# Tuning a nanobody against a Rikenellaceae MmcQ/YjbR protein

An arginine on a helix near the target's N-terminus is the most distinctive residue of this site, a lone positive charge among hydrophobic and acidic side chains. The target is an MmcQ/YjbR family DNA-binding protein from Rikenellaceae, possibly just one domain of it, and the binder is a 114-residue nanobody (VHH). All structures here are computed, and each effect on binding reflects a prediction model's assessment of the interface rather than a measurement.

Target sequence: MDILDLREYVLSLPRAEETTPFDDATIVYKIAGKWFMVVDVEDLSHIVIHHPVERGIALRDEWREIVPAWHFNKRYWSSVRLDGDLPEAVVRELIRESYIFTIRHNVTPKARREELLRGAEIVAN

Starting nanobody: QVQLVESGGGLVQVGGSLRLSCVVSGSVSRIILMGWYRQAPGKRREMVADILSNGVTFYAGSVKGRFTISRDNAKKTSYLQMNNVKPEDTGVYYCRLLSGSDYWGQGTQVTVSS

Predicted complex (target, then binder):
């Protein structure tokens, strides 16, 4: 699956920002200053995404391409391999889930969280 | 302090070619990404092409096979070679730089006429 198509998708998410917070080859995608996806320019065969603890356990049990993220809090972050059998639609949904989870989990105050979720066309049910 | 100066825009006939240049001046840290974006009248700004520090390139589907991005690290310059241009390529083309921060040029107009 093509990292270019995934990058286009990530940048289509409302108010998503593409940043380089370090002087290494790391690109970080942020929402309201909070990290939701990480890419190493020197290894485009995987992405790192954010998730709830129980979701991460389920994902890693279901997909061999999904493993705990190196150098991250492994409870909330997983590496997703792109050169395996994962369907692109699954990867796109994981990116969207990461974006939504990051808004819900990390963005304050509550009013800002709700505004961002509304802009993302997500009902807060 | 950091400035991105685009040049090479102008009027071009359908099927013709243009080469855009973007020169970076000022002190920048490692340049991870150099790119070109465009905005057509009445449309949102869209990615056209990006080139990473390791030479990997990205292209919008609408320009694949027609446009080529390159960079000259010694001159701190990116180039967009636009071949076989179409009316839908008309717009303002902006240079982008990702180097610790996100920098944008002022834009250069490209107009494709039949």
């Amino acid at each position: 699956m093509d990292i270019l198509d995934l990058r286009e998708y990530v940048l289509s998410l409302p108010r998503a920002e593409e940043t380089t917070p370090f002087d290494d080859a790391t690109i970080v995608y942020k929402i309201a200053g909070k990290w939701f996806m990480v890419v190493d320019v020197e290894d485009l065969s995987h992405i790192v995404i954010h998730h709830p603890v129980e979701r991460g356990i389920a994902l890693r049990d279901e997909w061999r391409e999904i493993v705990p993220a190196w150098h991250f809090n492994k409870r909330y972050w997983s590496s997703v391999r792109l050169d395996g059998d994962l369907p692109e639609a699954v990867v796109r949904e994981l990116i969207r889930e990461s974006y939504i989870f990051t808004i819900r989990h990390n963005v304050t105050p509550k009013a800002r969280r709700e505004e961002l979720l509304r802009g993302a066309e997500i009902v807060a049910n | 302090q950091v400035q991105l100066v685009e040049s090479g825009g102008g009027l071009v006939q359908v099927g013709g070619s243009l080469r855009l240049s973007c020169v970076v001046s000022g002190s920048v840290s490692r340049i991870i990404l150099m790119g070109w974006y465009r905005q057509a009248p009445g449309k949102r700004r869209e990615m056209v092409a990006d080139i990473l520090s390791n030479g990997v390139t990205f292209y919008a589907g609408s320009v694949k096979g027609r446009f080529t991005i390159s960079r000259d690290n010694a001159k701190k310059t990116s180039y967009l070679q636009m071949n076989n241009v179409k009316p839908e390529d008309t717009g303002v083309y902006y240079c982008r730089l990702l180097s610790g921060s996100d920098y944008w040029g002022q834009g250069t107009q490209v107009t494709v006429s039949s």

Numbering runs sequentially along each chain and follows no antibody scheme.

The arginine is the target's R7, which shares its helix with L4 and E8. Nearby, the target presents strand residues E18 and I27, the loop from T20 to A25 between them, and another loop carrying V41, E42 and L44.

The starting nanobody forms salt bridges from D50 to the target's R7, from R96 to its E18 and from R30 to its E42, although R96 also lies near the like-charged R7. CDR2 covers the target's L4, V41 and L44, while CDR1 and CDR3 converge on its T20. Each trial mutates the best design so far, called the working design, and is compared with it.

## Trial 1: F58Q

F58Q, in CDR2, makes predicted binding stronger. The phenylalanine rests against the target's L4 and R7. Glutamine keeps the contact with L4 and adds a hydrogen bond to its backbone, so the position probably suits a side chain that combines a short nonpolar stretch with a polar tip. Elsewhere, the nanobody's L52 reaches the target's L44, while its R30 loses the salt bridge to E42. The mutation joins the working design.

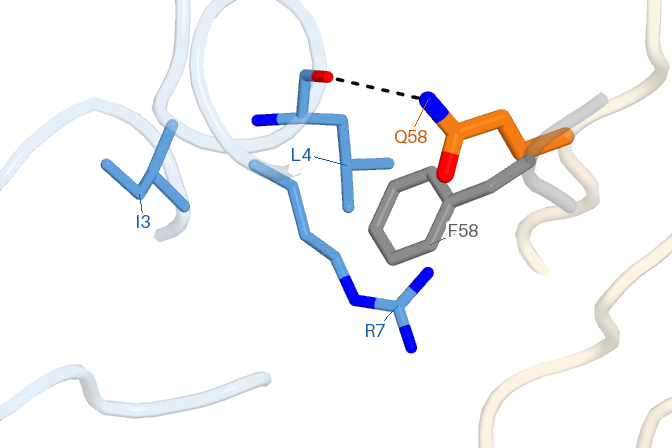
F58Q beside the target's I3, L4 and R7, with the old side chain in gray, the new one in orange and target residues in blue. Dashes in these pictures mark polar contacts in a single prediction; a bond that most other predictions lack is treated as absent in the text.

## Trial 2: R30W

With R30W in CDR1, the modelled interface deteriorates sharply. The arginine's backbone hydrogen bonds to the target's D23, whereas the tryptophan variant cannot be placed on the target with confidence. A flexible positive side chain is plausibly a better neighbour for the target's acidic D23, D24 and E42 than a large, neutral ring. R30 stays.

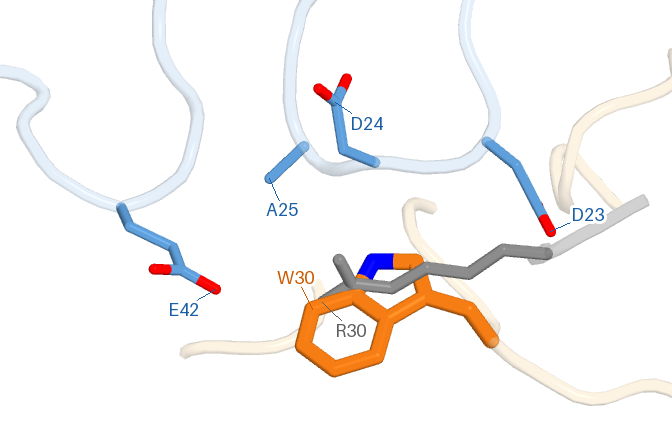
R30W with the target's D23, D24, A25 and E42.

## Trial 3: L98S

Predicted binding is far weaker after L98S in CDR3. The leucine lies against the target's E18 and T20, and serine leaves no trustworthy binding arrangement. Even polar residues offer carbon surfaces to cover, and serine is probably too small and polar to do that job. The working design keeps L98.

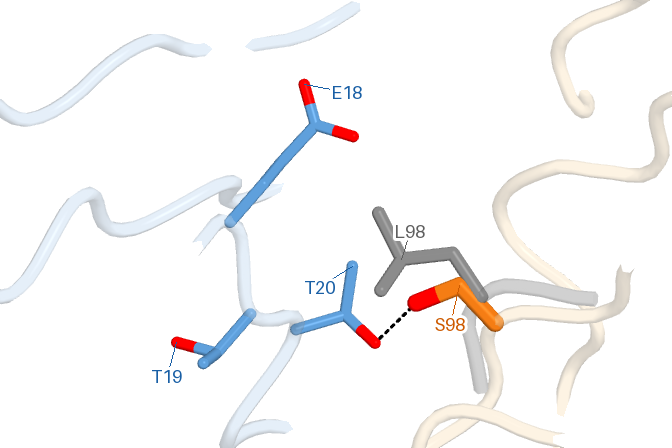
L98S with the target's E18, T19 and T20.

## Trial 4: N54W

N54W, in CDR2, causes a large deterioration in the modelled interface. The asparagine both touches the target's V41 and hydrogen bonds to its backbone. No reliable complex emerges with tryptophan, so any explanation is tentative, but a bulky ring is unlikely to reproduce the geometry of that compact amide. The mutation is dropped.

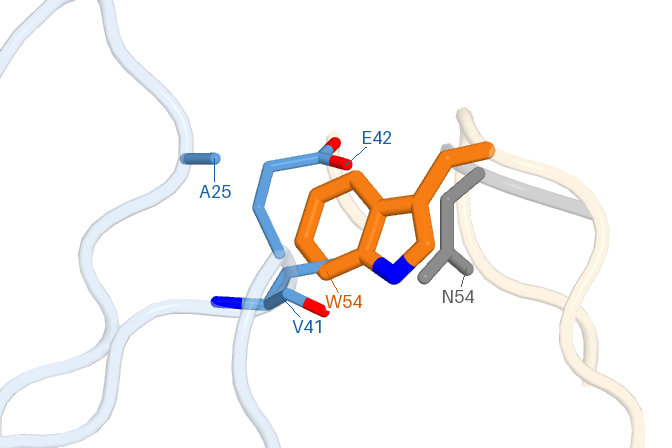
N54W, with the variant laid onto the earlier design's pose, beside the target's A25, V41 and E42.

## Trial 5: S29D

Introducing S29D into CDR1 weakens predicted binding. Serine only grazes the target's D23, while aspartate puts a negative charge close to it. Repulsion is the likely cause, and it suggests that a position contributing little contact can still do harm. S29 is retained.

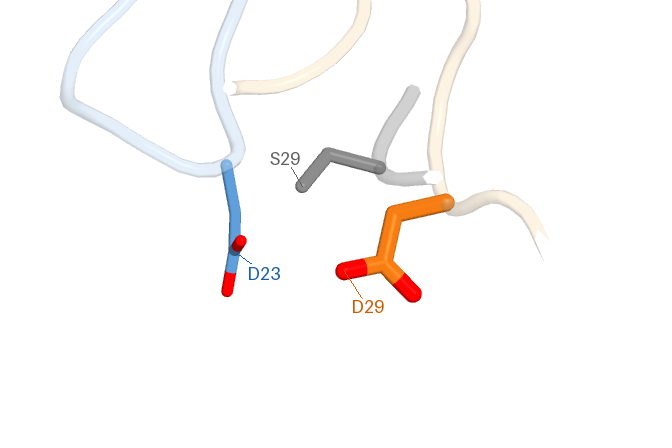
S29D next to the target's D23.

## Trial 6: V56L, G100E and D102G

Together, V56L in CDR2 and G100E and D102G in CDR3 make predicted binding much weaker. Beforehand, V56 brushes the target's L4 and L44, the G100 backbone hydrogen bonds to its T20, and D102 just reaches its E18. Afterwards the nanobody's placement is uncertain. Glutamate may be unwelcome near the target's acidic loop, and moving a glycine could alter the shape of CDR3, but this trial cannot separate the mutations. None is carried forward.

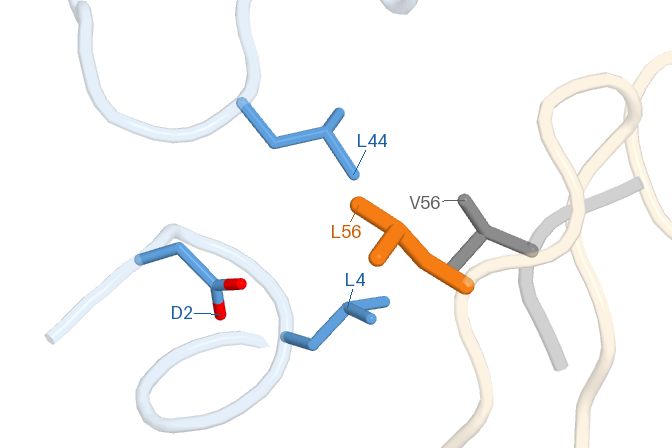
V56L with the target's D2, L4 and L44.

## Trial 7: L33N

The modelled interface deteriorates severely with L33N in CDR1. The leucine makes only marginal contact with the target's R7, yet the asparagine variant has no dependable docked position. Direct contacts do not explain so large an effect. A hydrophobic side chain here may help support the neighbouring binding residues, and L33 remains.

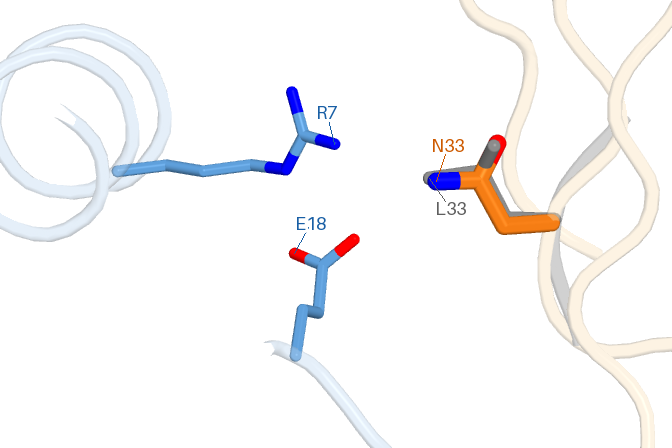
L33N near the target's R7 and E18.

## Trial 8: L52F

L52F, in CDR2, improves the modelled interface. Leucine contacts the target's V41 and L44. Phenylalanine gives up L44 but keeps V41 and extends to L4, R7 and I27, spanning the target's helix, strand and loop. The broad ring appears to fill this largely hydrophobic space more completely. The nanobody's R30 also regains its salt bridge to the target's E42, and F52 enters the working design.

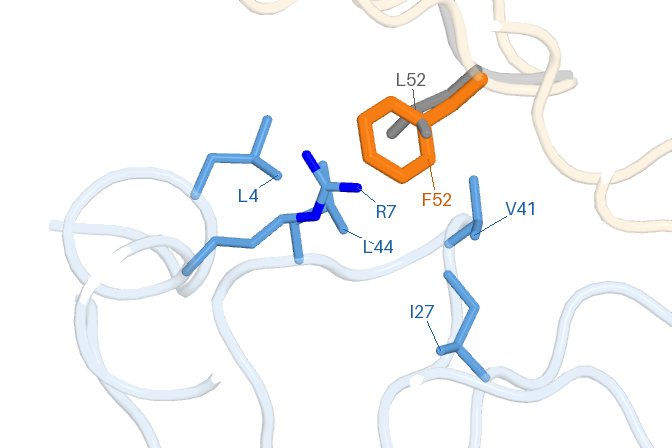
L52F among the target's L4, R7, I27, V41 and L44.

## Trial 9: S29G

S29G leaves predicted binding essentially unchanged. The serine's faint contact with the target's D23 gives way to no consistent contact at all. This CDR1 side chain seems dispensable, which supports blaming the added charge for the S29D result. With nothing gained, serine stays.

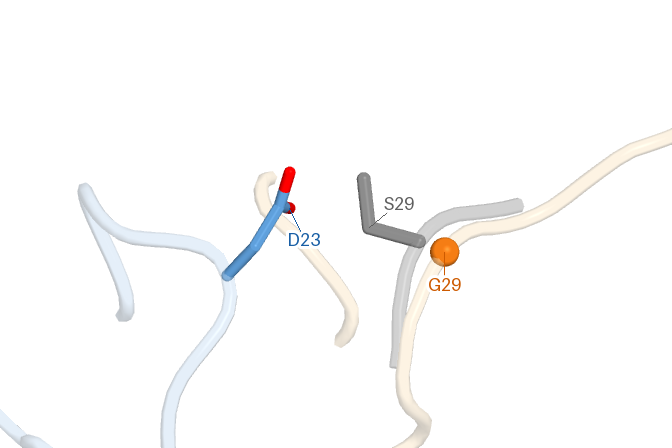
S29G beside the target's D23.

## Trial 10: I32V

Predicted binding is stronger with I32V in CDR1. Isoleucine touches the target's T20, A25 and I27, while valine, one carbon smaller, keeps T20 and I27 and lets go of A25. The nanobody's R30 now also rests against the target's D24. Trimming the side chain may let CDR1 settle more comfortably against this loop. V32 is carried forward.

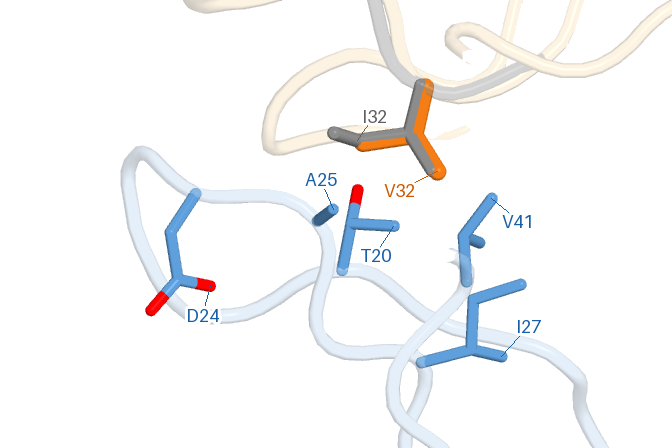
I32V with the target's T20, D24, A25, I27 and V41.

## Trial 11: R30N

R30N gives weaker predicted binding. By now the arginine hydrogen bonds through its backbone to the target's D23, leans on D24 and forms a salt bridge with E42. Asparagine replaces all this with a hydrogen bond to the D24 backbone. Taken with R30W, this suggests that the acidic edge of the site favors arginine's reach and charge, so R30 is kept.

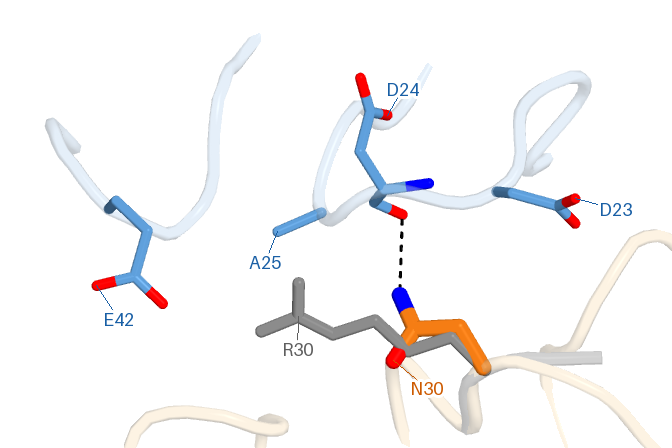
R30N with the target's D23, D24, A25 and E42.

## Trial 12: S53N

After S53N in CDR2, the modelled interface deteriorates greatly. Serine and asparagine both skim the target's A25, V41 and E42, so the local contacts say little. The losses appear elsewhere, as the nanobody's R30 drops its backbone hydrogen bond to the target's D23 and its F52 loses touch with R7. The larger side chain may be nudging its neighbours out of place. The working design keeps S53.

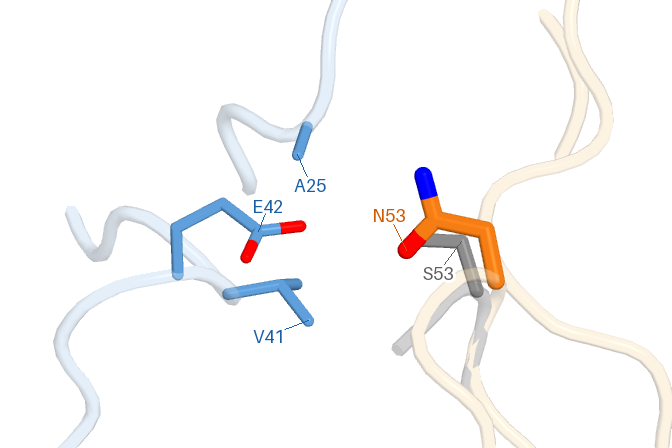
S53N beside the target's A25, V41 and E42.

## Trial 13: S29G

Tried again now that F52 is joined by V32, S29G makes no appreciable difference to the modelled interface. This time glycine and serine both sit at the fringe of the target's D23. Again the serine side chain seems to contribute little, and the working design is unaltered.

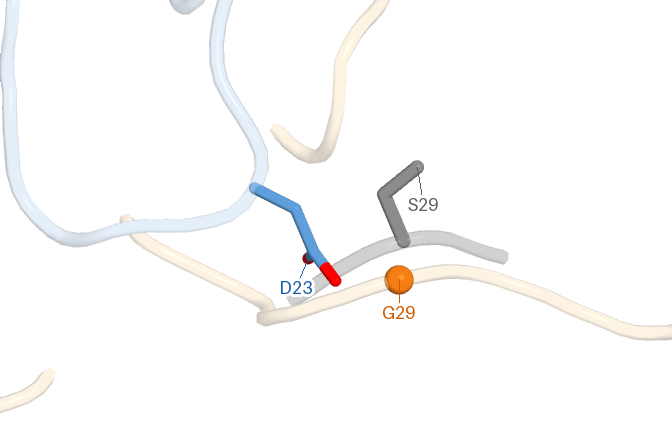
S29G near the target's D23.

## Trial 14: L33I, V56L and G100M

Combining L33I in CDR1, V56L in CDR2 and G100M in CDR3 strengthens predicted binding. I33 keeps the leucine's light contacts with the target's R7 and E18 and also brushes I27. At position 56, contact shifts from the target's L44 to its L4. M100 trades glycine's backbone hydrogen bond to T20 for contact along the target's P21, F22 and D23.

A flexible, nonpolar methionine is a reasonable match for proline and phenylalanine rings, but no mutation can be credited individually. V56L is tolerated in this setting, which shifts suspicion for trial 6 toward G100E or D102G. All three mutations pass into the working design.

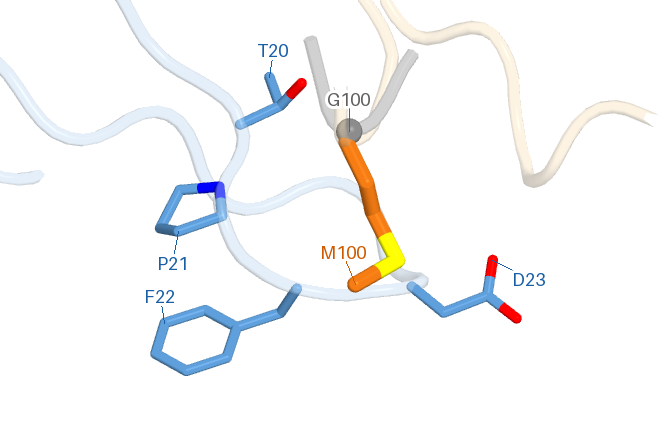
G100M along the target's T20, P21, F22 and D23.

## Trial 15: Q58Y

The modelled interface deteriorates with Q58Y. Glutamine at this stage touches the target's L4 and hydrogen bonds to both the L4 backbone and R7. Tyrosine keeps the L4 contact but exchanges those bonds for one to the target's E8. With phenylalanine and tyrosine both faring worse, the amide's fit against the helix seems more valuable than an aromatic ring. Q58 stays.

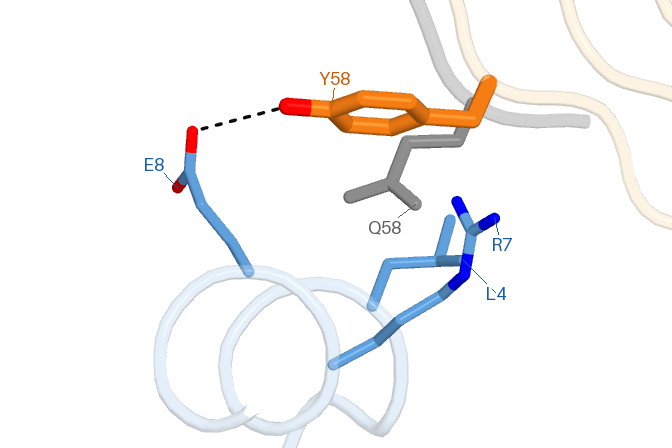
Q58Y with the target's L4, R7 and E8.

## Trial 16: V32L

V32L makes predicted binding weaker. Valine sits against the target's T20 and I27, whereas leucine keeps T20 but leaves I27 for D24 and A25. The nanobody's M100 also gains a backbone hydrogen bond to the target's T20 and loses contact with P21. Both isoleucine and leucine reach A25 and do worse than valine, suggesting that room here is limited. V32 is retained.

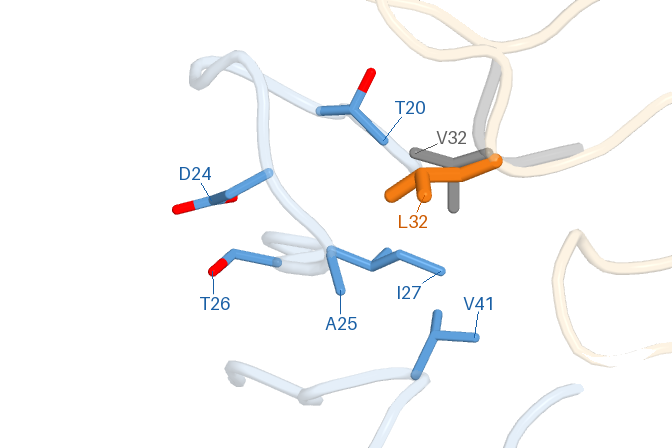
V32L with the target's T20, D24, A25, T26, I27 and V41.

## Trial 17: F52Y, S53T and L56K

Predicted binding becomes far weaker when F52Y, S53T and L56K are made together in CDR2. Y52 keeps the ring's contacts with the target's L4, I27 and V41 but now meets R7 through a hydrogen bond. T53, like serine, only grazes the target's A25 and V41. K56 keeps the contact with the target's L4, reaches L44 and forms a salt bridge with D2.

These contacts look favorable and do not account for the drop. Burying polar groups or enlarging position 53 could be costly, but the cause is not isolated. All three are discarded.

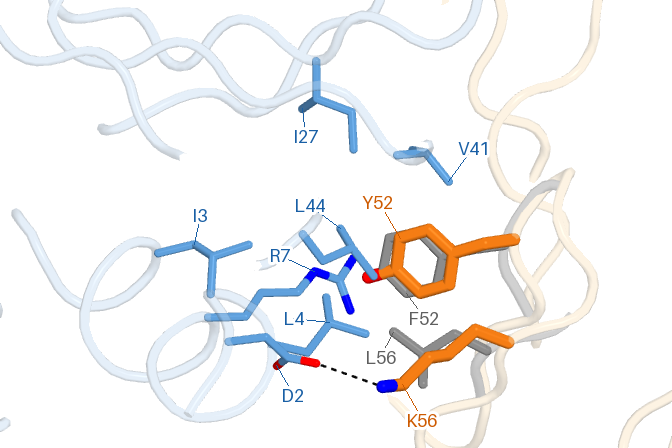
F52Y and L56K with the target's D2, I3, L4, R7, I27, V41 and L44.

## The final design

The best design overall comes from trial 14 and carries I32V, L33I, L52F, V56L, F58Q and G100M. Its predicted binding is much stronger than the starting nanobody's, and its interface is modelled with confidence.

Final nanobody: QVQLVESGGGLVQVGGSLRLSCVVSGSVSRIVIMGWYRQAPGKRREMVADIFSNGLTQYAGSVKGRFTISRDNAKKTSYLQMNNVKPEDTGVYYCRLLSMSDYWGQGTQVTVSS

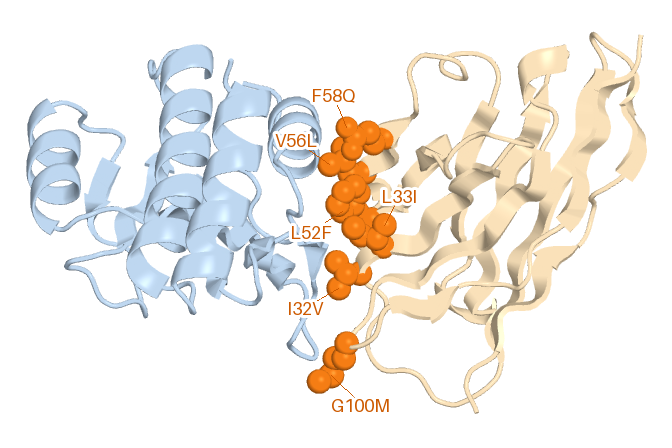
The whole final complex, with the target in pale blue, the nanobody in pale orange and side chains that differ from the start as orange spheres.

## What this target wants from a binder

The predictions favor a hydrophobic centre with closely matched side chain sizes. That means phenylalanine at nanobody position 52 for the target's L4, R7, I27 and V41, a compact valine at 32 for T20 and I27, and leucine at 98 along E18 to T20. The nanobody's I33, L56 and M100 are favored as a set, with methionine covering the target's P21 to D23.

Around that centre, the models prefer amides at nanobody positions 54 and 58 to bond with the target's backbone at V41 and L4, and arginine at 30 for its acidic edge. The final model also has salt bridges from the nanobody's D50 and R96 to the target's R7 and E18, and a backbone hydrogen bond from S99 to T20, although these positions are never mutated.

In the nanobody, the predictions argue against a negative charge at 29, tryptophan at 30 or 54, aromatic rings at 58, small polar residues at 33 or 98, and anything larger than valine at 32 or serine at 53.